Scientist: The target is a Rap1a immunity protein domain-containing protein from Kiloniella, possibly just one domain of it: MKYIMLLIAALTLTACPHQASRQSLQTAYDLSRDSEYSGKEFYDRCSNTQTDTRENQRERDICTWYIANVTSNKDVKQITCHPQWPSARMRHDMVVDYMNKNPDIQHNTARQIIINAMNSRYPCS

The starting nanobody, numbered sequentially along its chain, is: QVQLQESGGGLVQAGGSLRLSCAASEHLFFINIVGWFRQAPGKEREFVAAITWRDGKTYYADSVKGRFTISRDNAKRTQYLQMSSLKPEDTAVYYCAATFDPDFSPNPDNYDYWGQGTQVTVSS

Here is the predicted structure of the unmutated complex.
């Protein structure tokens, strides 16, 4: 009779400083893996500038992080024409401006919106 | 209101050591890269060191390699620059800077958030 003992090492991450911060990081990670992330949800998260609450600031930070993450992906770099991206905040502002000028884009995925916005600003020659 | 706050600057003799700290406000949890820059009077701001959040990779200007060490504190939102074997030419205002960009750059224009700076003075 063979005994196979599966030792599941439960790594407790007790070093995390704040539960709200951990949830925000998990949300951003889940969104980065979601190929179906809706343009409407993306716009609502990215364009919330009316109040300067900590929650609204976190939503804008998730948005900025997502845009920076998408534009740094190898696949996206292969289909865009830029030698060097501007800062992450400038990319965020460019994408929000693009969506404000093209409201029908919200039926596209967040990823497609970002690609379209960057290619509109930095067209291939 | 300050989103990045440096501390730990001061006056030190040549050959001495200092440890700079940079604390970030809570809403900057998504920072991918923290860097340190310095500016001496009459000079342009120059890159000193940076650390990536994801893989902990470190970057150093040639002028500080082997003397300075950048690190992150697991208690968090605090980055450290350990400076050793200090020289008079290390005298400058040191700035903490941060970006959500996952790709490293030594160019200050790629950093979105900046501290107010802390003075480091190295006497002969």
């Amino acid at each position: 009779m063979k005994y196979i003992m599966l030792l599941i090492a439960a790594l407790t991450l007790t070093a995390c400083p704040h539960q709200a911060s951990r949830q925000s990081l998990q949300t951003a990670y889940d969104l980065s893996r979601d190929s179906e992330y809706s343009g409407k949800e993306f716009y609502d998260r990215c364009s919330n500038t009316q109040t300067d609450t900590r929650e609204n600031q976190r939503e804008r930070d998730i948005c900025t992080w997502y845009i920076a993450n998408v534009t740094s992906n190898k696949d996206v770099k292969q289909i865009t024409c830029h030698p060097q991206w501007p800062s992450a905040r400038m990319r965020h502002d460019m994408v929000v401006d693009y969506m404000n000028k093209n409201p029908d884009i919200q039926h596209n995925t967040a990823r497609q919106i970002i690609i379209n916005a960057m290619n509109s600003r930095y067209p291939c020659s | 209101q300050v989103q990045l706050q440096e501390s730990g600057g001061g006056l030190v003799q040549a050959g001495g050591s200092l440890r700079l700290s940079c604390a970030a406000s809570e809403h900057l949890f998504f920072i991918n890269i923290v860097g340190w820059f310095r500016q001496a009077p009459g000079k342009e701001r120059e890159f000193v060191a940076a650390i990536t959040w994801r893989d902990g990779k470190t970057y150093y200007a040639d002028s500080v390699k082997g003397r300075f060490t950048i690190s992150r504190d697991n208690a968090k939102r605090t980055q450290y620059l350990q400076m050793s074997s200090l020289k008079p030419e290390d005298t400058a205002v040191y700035y903490c800077a941060a970006t959500f960009d996952p790709d490293f750059s030594p160019n200050p224009d790629n950093y979105d958030y900046w501290g107010q700076g802390t003075q480091v003075t190295v006497s002969s």

Colleague: Every structure and effect on binding here comes from computation, not experiment.

Scientist: How would the binder mutation Phe30Asn change the interaction with the target?

Colleague: It is predicted to weaken it greatly. Phe30, in CDR1, packs against the target's helical residues Ser24, Leu25, Asp61, Ile62 and Trp65. Asparagine yields no reliable pose, probably because a small polar group cannot fill this partly hydrophobic site.

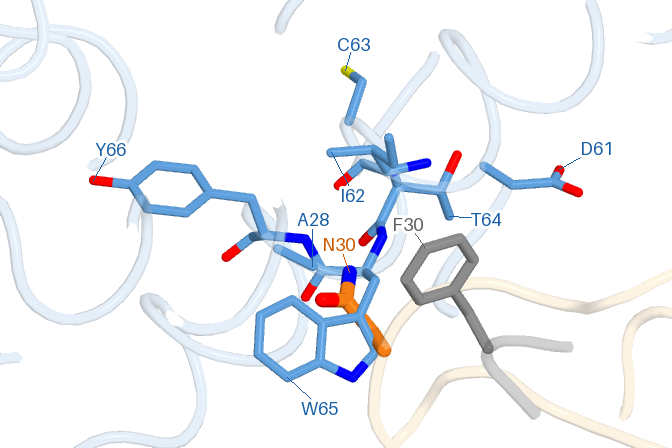
Phe30Asn overlaid on the earlier pose near Asp61, Ile62 and Trp65, with the old side chain gray, the new one orange and target residues blue. Here and below, any dashes link polar atoms that lie close in one sampled model; some don't hold up in repeat predictions, and the text doesn't count them.

Scientist: Does Phe100Leu, in CDR3, reduce the binder's affinity?

Colleague: No, predicted affinity seems steady. Phenylalanine rests against the target's Asp61 and Thr64, while leucine keeps only Thr64. A ring appears dispensable here, but with no gain, Phe100 stays.

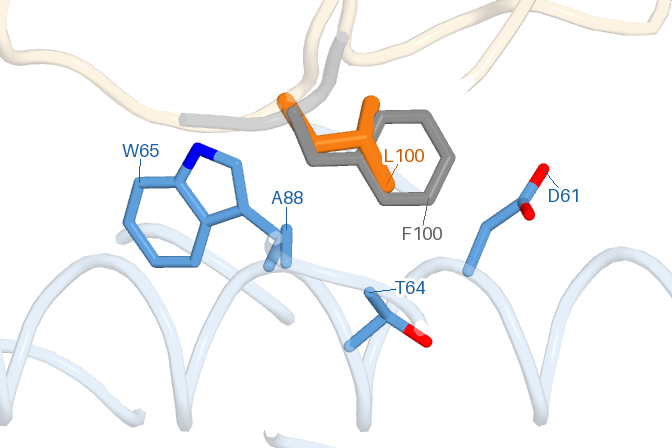
Phe100Leu beside the target's Asp61, Thr64 and Trp65.

Scientist: Does Tyr113Trp compromise binding relative to the running best?

Colleague: Yes, the predictions say it does. Tyr113, in CDR3, lies against the target's Arg89, and tryptophan leaves the pose uncertain. Both rings can pair with arginine, so the larger one may simply fit poorly.

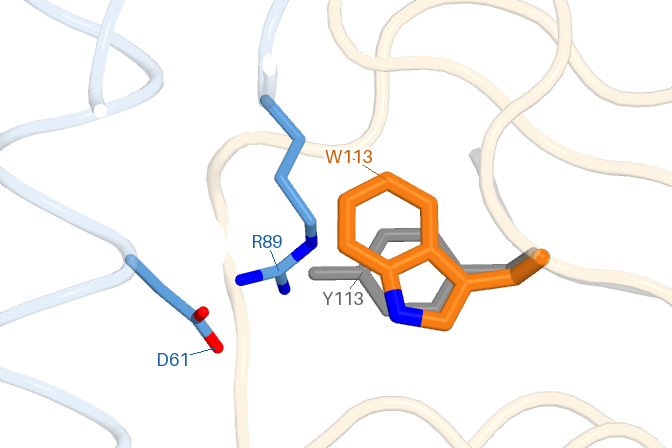
Tyr113Trp overlaid on the earlier pose, near the target's Asp61 and Arg89.

Scientist: Could Asp101Gln give the binder a tighter hold?

Colleague: No, the modelled hold is far looser. Asp101, in CDR3, forms a salt bridge with the target's Arg91. Glutamine is neutral and longer, and either difference could explain why no dependable pose emerges.

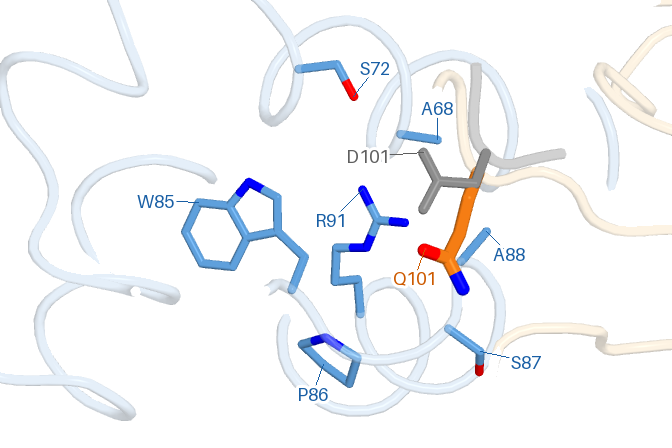
Asp101Gln overlaid on the earlier pose, near the target's Ala88 and Arg91.

Scientist: What would Asp112Tyr do to the interaction?

Colleague: It likely wouldn't change its predicted strength. Asp112, in CDR3, hydrogen-bonds to the target's Ser87 and the backbone of Arg89, and also leans on Arg89. Tyrosine instead meets the target's Trp65 in a different pose, where aromatic packing may offset the lost bonds. Asp112 stays.

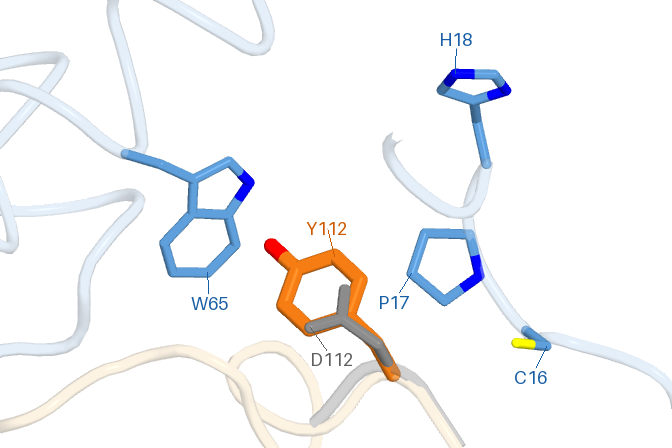
Asp112Tyr near the target's His18 and Trp65, with the old binder overlaid on the new pose.

Scientist: Does Asp101Asn lower affinity?

Colleague: Yes, computed affinity drops sharply, and the binder has no convincing placement. Asparagine is nearly aspartate's size but cannot form the salt bridge to the target's Arg91, which points to charge as the missing ingredient.

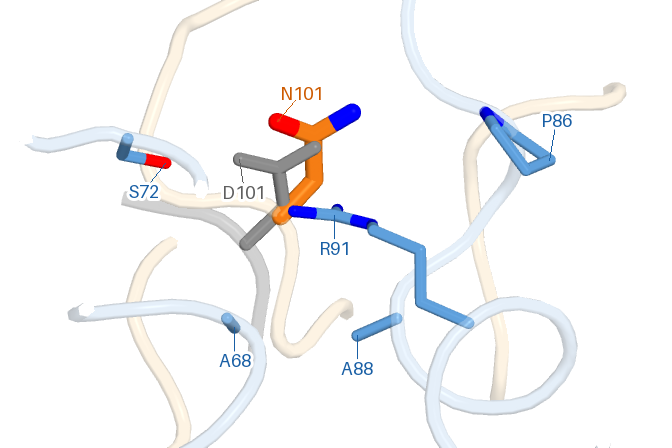
Asp101Asn overlaid on the earlier pose, near the target's Ala88 and Arg91.

Scientist: Is Asp109Thr a setback relative to the running best?

Colleague: No, it's a predicted improvement and becomes the running best. In CDR3, Asp109 only grazes the target's Ser87, and threonine just brushes Pro86 and Ser87. Such faint contacts don't explain the gain.

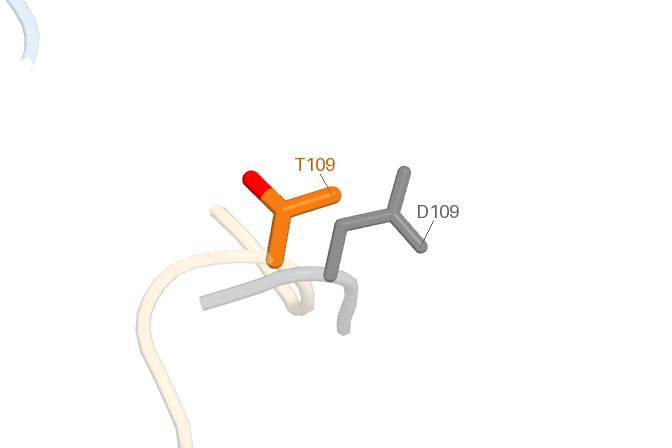
Asp109Thr, with no target residue close enough to be drawn.

Scientist: With Thr109 in place, could Phe30Ser tighten the hold?

Colleague: No, a much looser hold is expected, with no trustworthy pose. Serine is presumably too small and polar to replace the ring's packing against the target's Leu25, Ile62 and Trp65.

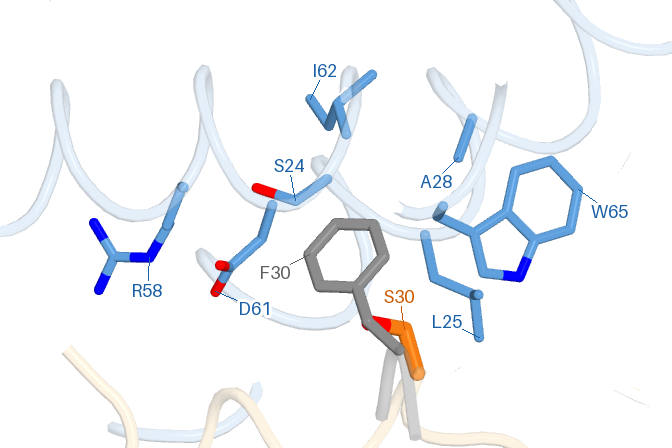
Phe30Ser overlaid on the earlier pose, near the target's Leu25, Ile62 and Trp65.

Scientist: How would Asp112Thr affect the interaction?

Colleague: It would weaken it, by prediction. In the running best, Asp112 hydrogen-bonds to the target's Ser87 and the backbone of Ala88 and Arg89. Threonine trades these for contact with Trp65 in another pose, perhaps offering too little surface to compensate as tyrosine seems to.

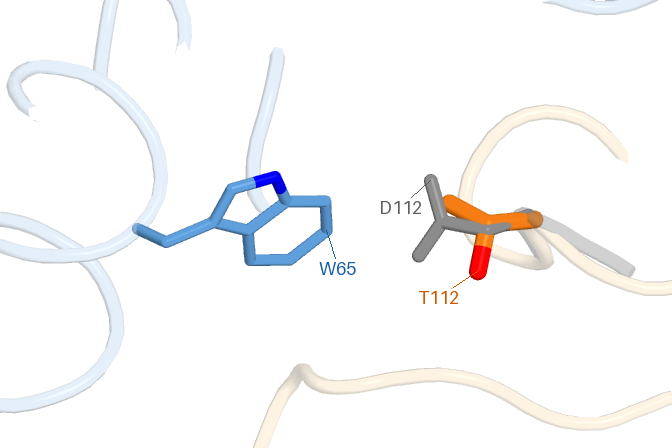
Asp112Thr near the target's Trp65, with the old binder overlaid on the new pose.

Scientist: Does Asp101Tyr cost the binder affinity?

Colleague: Yes, predicted affinity falls steeply, and the pose is unresolved. A ring can sit against arginine, but here it apparently cannot replace the salt bridge to the target's Arg91.

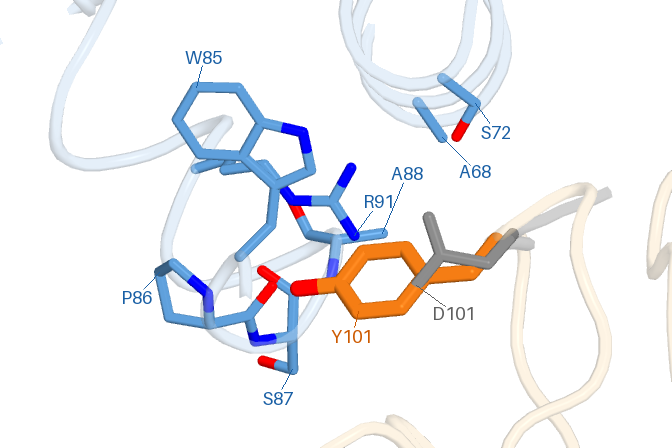
Asp101Tyr overlaid on the earlier pose, near the target's Trp85, Ala88 and Arg91.

Scientist: Does Phe100Ile compromise binding against the running best?

Colleague: Yes, severely in the model. Isoleucine keeps the target's Thr64 and reaches Trp65 and Ala88, but leaves Asp61. Elsewhere, the binder's Phe30 loses the target's Ile62, and Tyr113 loses Arg89. Since leucine is tolerated, branching next to the backbone may be the problem.

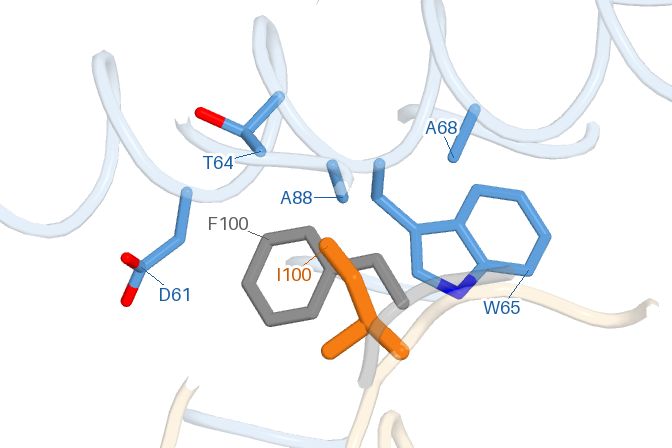
Phe100Ile beside the target's Asp61, Thr64, Trp65 and Ala88.

Scientist: Could Asp112Glu give a firmer grip?

Colleague: No, the predicted grip is looser. Glutamate gives up the bonds to the target's Ser87, Ala88 and Arg89 and touches Trp65 as the pose shifts. The binder's Asp103 gains a hydrogen bond to the target's Ser72, but Phe30 loses Trp65 and Tyr113 loses Arg89. With charge unchanged, aspartate's shorter reach seems to matter.

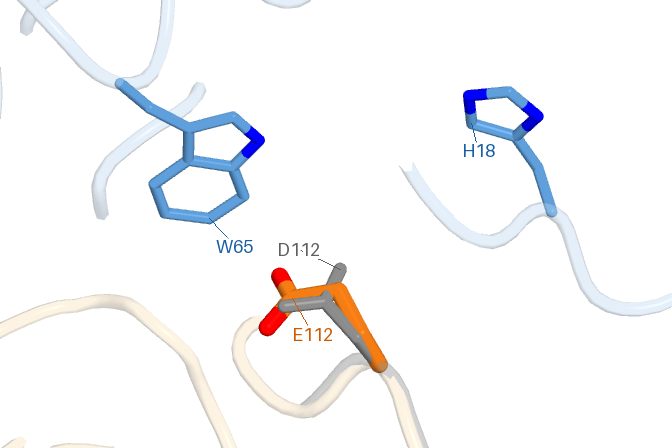
Asp112Glu near the target's His18 and Trp65, with the old binder overlaid on the new pose.

Scientist: How would Phe29Trp change the interaction?

Colleague: Its computed strength would stay about the same. Phe29, in CDR1, sits against the target's Ser21, and tryptophan extends to Leu25 as well. There seems to be room for the larger ring but no clear benefit, so Phe29 stays.

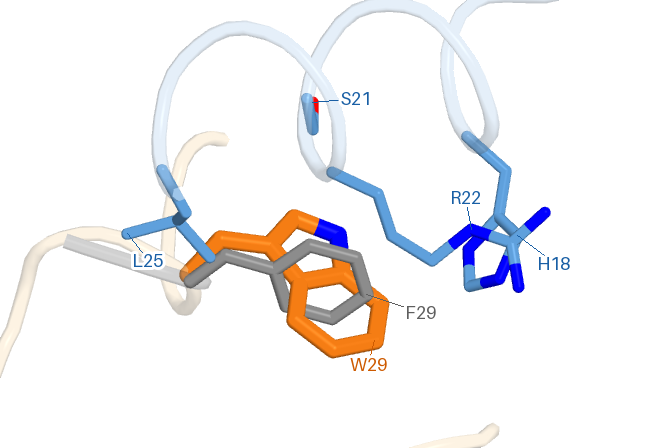
Phe29Trp beside the target's His18, Ser21, Arg22 and Leu25.

Scientist: Does Asn110Gln reduce affinity?

Colleague: No, predicted affinity rises greatly, making this the running best. Asn110, in CDR3, hydrogen-bonds to the backbone of Trp85 in a target loop, whereas the longer glutamine packs against that residue. The binder's His27 also gains contact with the target's His18, and Phe100 with Arg89, so the benefit may come from better seating overall.

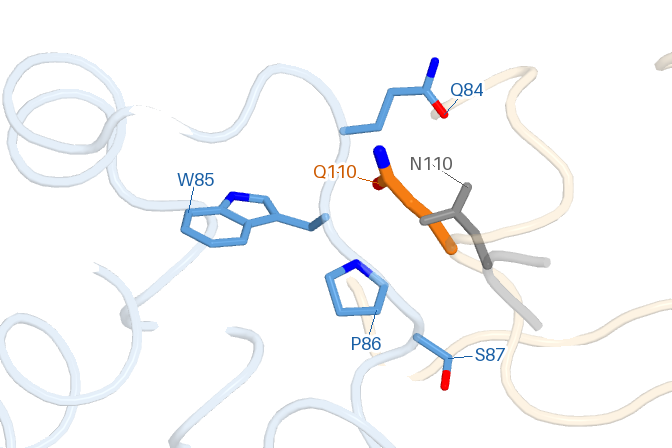
Asn110Gln beside the target's Gln84, Trp85, Pro86 and Ser87.

Scientist: Does Phe30Trp compromise binding relative to that design?

Colleague: Yes, the modelled loss is large. Tryptophan keeps the target's Leu25, Asp61, Ile62 and Trp65 but loses Ser24, and the pose shifts. The binder's Gln110 gains a hydrogen bond to the target's Trp85 backbone, yet His27 parts from His18, Phe100 from Arg89, and Asn107 loses its hydrogen bond to Gln84. The ring is probably too bulky for this site.

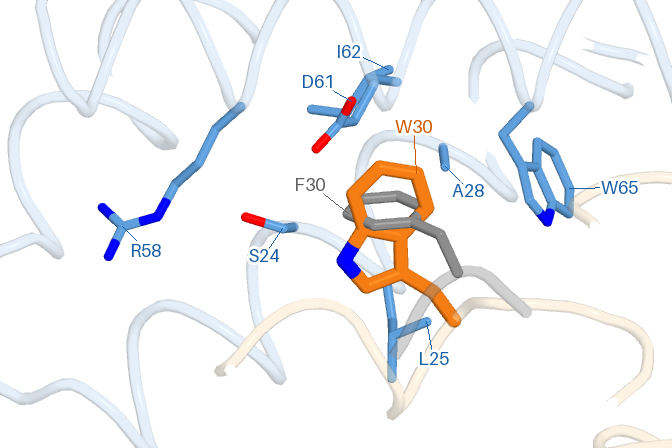
Phe30Trp beside the target's Ser24, Leu25, Ile62 and Trp65.

Scientist: Could Asp101Met strengthen the hold?

Colleague: No, a far weaker hold is predicted, without a credible pose. Methionine is flexible but, like the other replacements here, offers no negative charge to the target's Arg91.

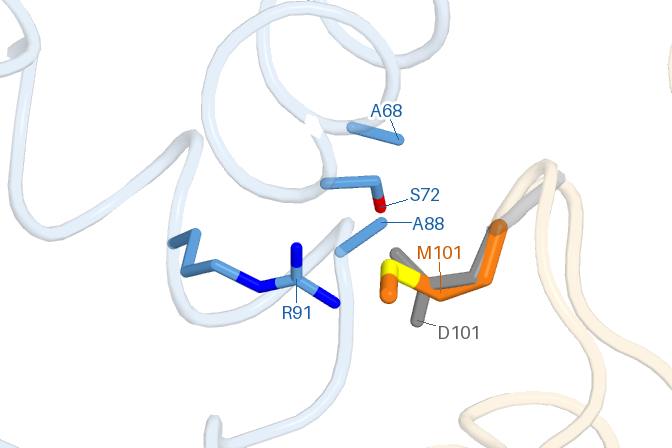
Asp101Met overlaid on the earlier pose, near the target's Ala88 and Arg91.

Scientist: What would Phe100Val do to the interaction?

Colleague: It is expected to weaken it greatly. Phe100 now spans the target's Asp61, Thr64, Trp65, Ala88 and Arg89, and valine retains only Trp65. The binder's Phe29 gains the target's Leu25, and Gln110 bonds to the Trp85 backbone. However, Asn107 and Thr109 lose hydrogen bonds to Gln84 and Ser87, and Asp112 stops packing against Ala88. Valine is short and branches like isoleucine, and both traits probably hurt.

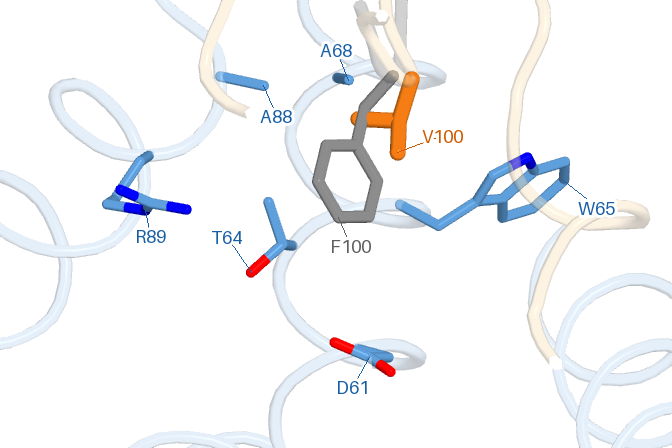
Phe100Val beside the target's Asp61, Thr64, Trp65 and Arg89.

Scientist: Does Phe100Tyr reduce affinity?

Colleague: No, computed affinity increases, and it becomes the running best. Tyrosine preserves phenylalanine's packing and adds a hydrogen bond to the target's Asp61. Its hydroxyl, well suited to a carboxylate partner, likely accounts for the gain.

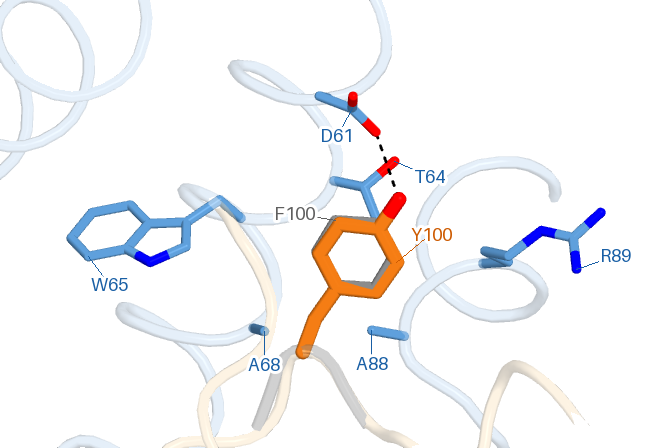
Phe100Tyr beside the target's Asp61, Thr64, Trp65 and Arg89.

Scientist: Which design is best overall?

Colleague: The one carrying Asp109Thr, Asn110Gln and Phe100Tyr. It has a confidently modelled interface and is predicted to bind far better than the start: QVQLQESGGGLVQAGGSLRLSCAASEHLFFINIVGWFRQAPGKEREFVAAITWRDGKTYYADSVKGRFTISRDNAKRTQYLQMSSLKPEDTAVYYCAATYDPDFSPNPTQYDYWGQGTQVTVSS

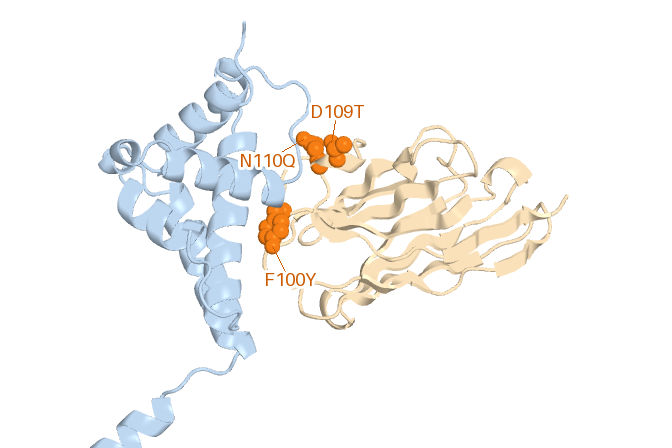
The whole final complex, with the target pale blue, the binder pale orange and side chains that differ from the start as orange spheres.

Scientist: What does this target want from a binder?

Colleague: The predictions favor two aromatic anchors on its helices: phenylalanine at binder position 30, against Leu25, Ile62 and Trp65, and tyrosine at 100, packing from Thr64 across to Arg89 while bonding to Asp61. They favor aspartate at 101, opposite the target's Arg91. The binder's Asp103 also forms a salt bridge, with Lys77, though no step tests it.

Along the target's stretch from Gln84 to Arg89, the preferred binder has threonine at 109, glutamine at 110 against Trp85, aspartate at 112 for backbone hydrogen bonds, and tyrosine at 113 against Arg89. Position 29 accepts either phenylalanine or tryptophan.

The predictions argue against small polar residues at 30, tryptophan at 30 or 113, isoleucine or valine at 100, a neutral residue at 101, and threonine or glutamate at 112.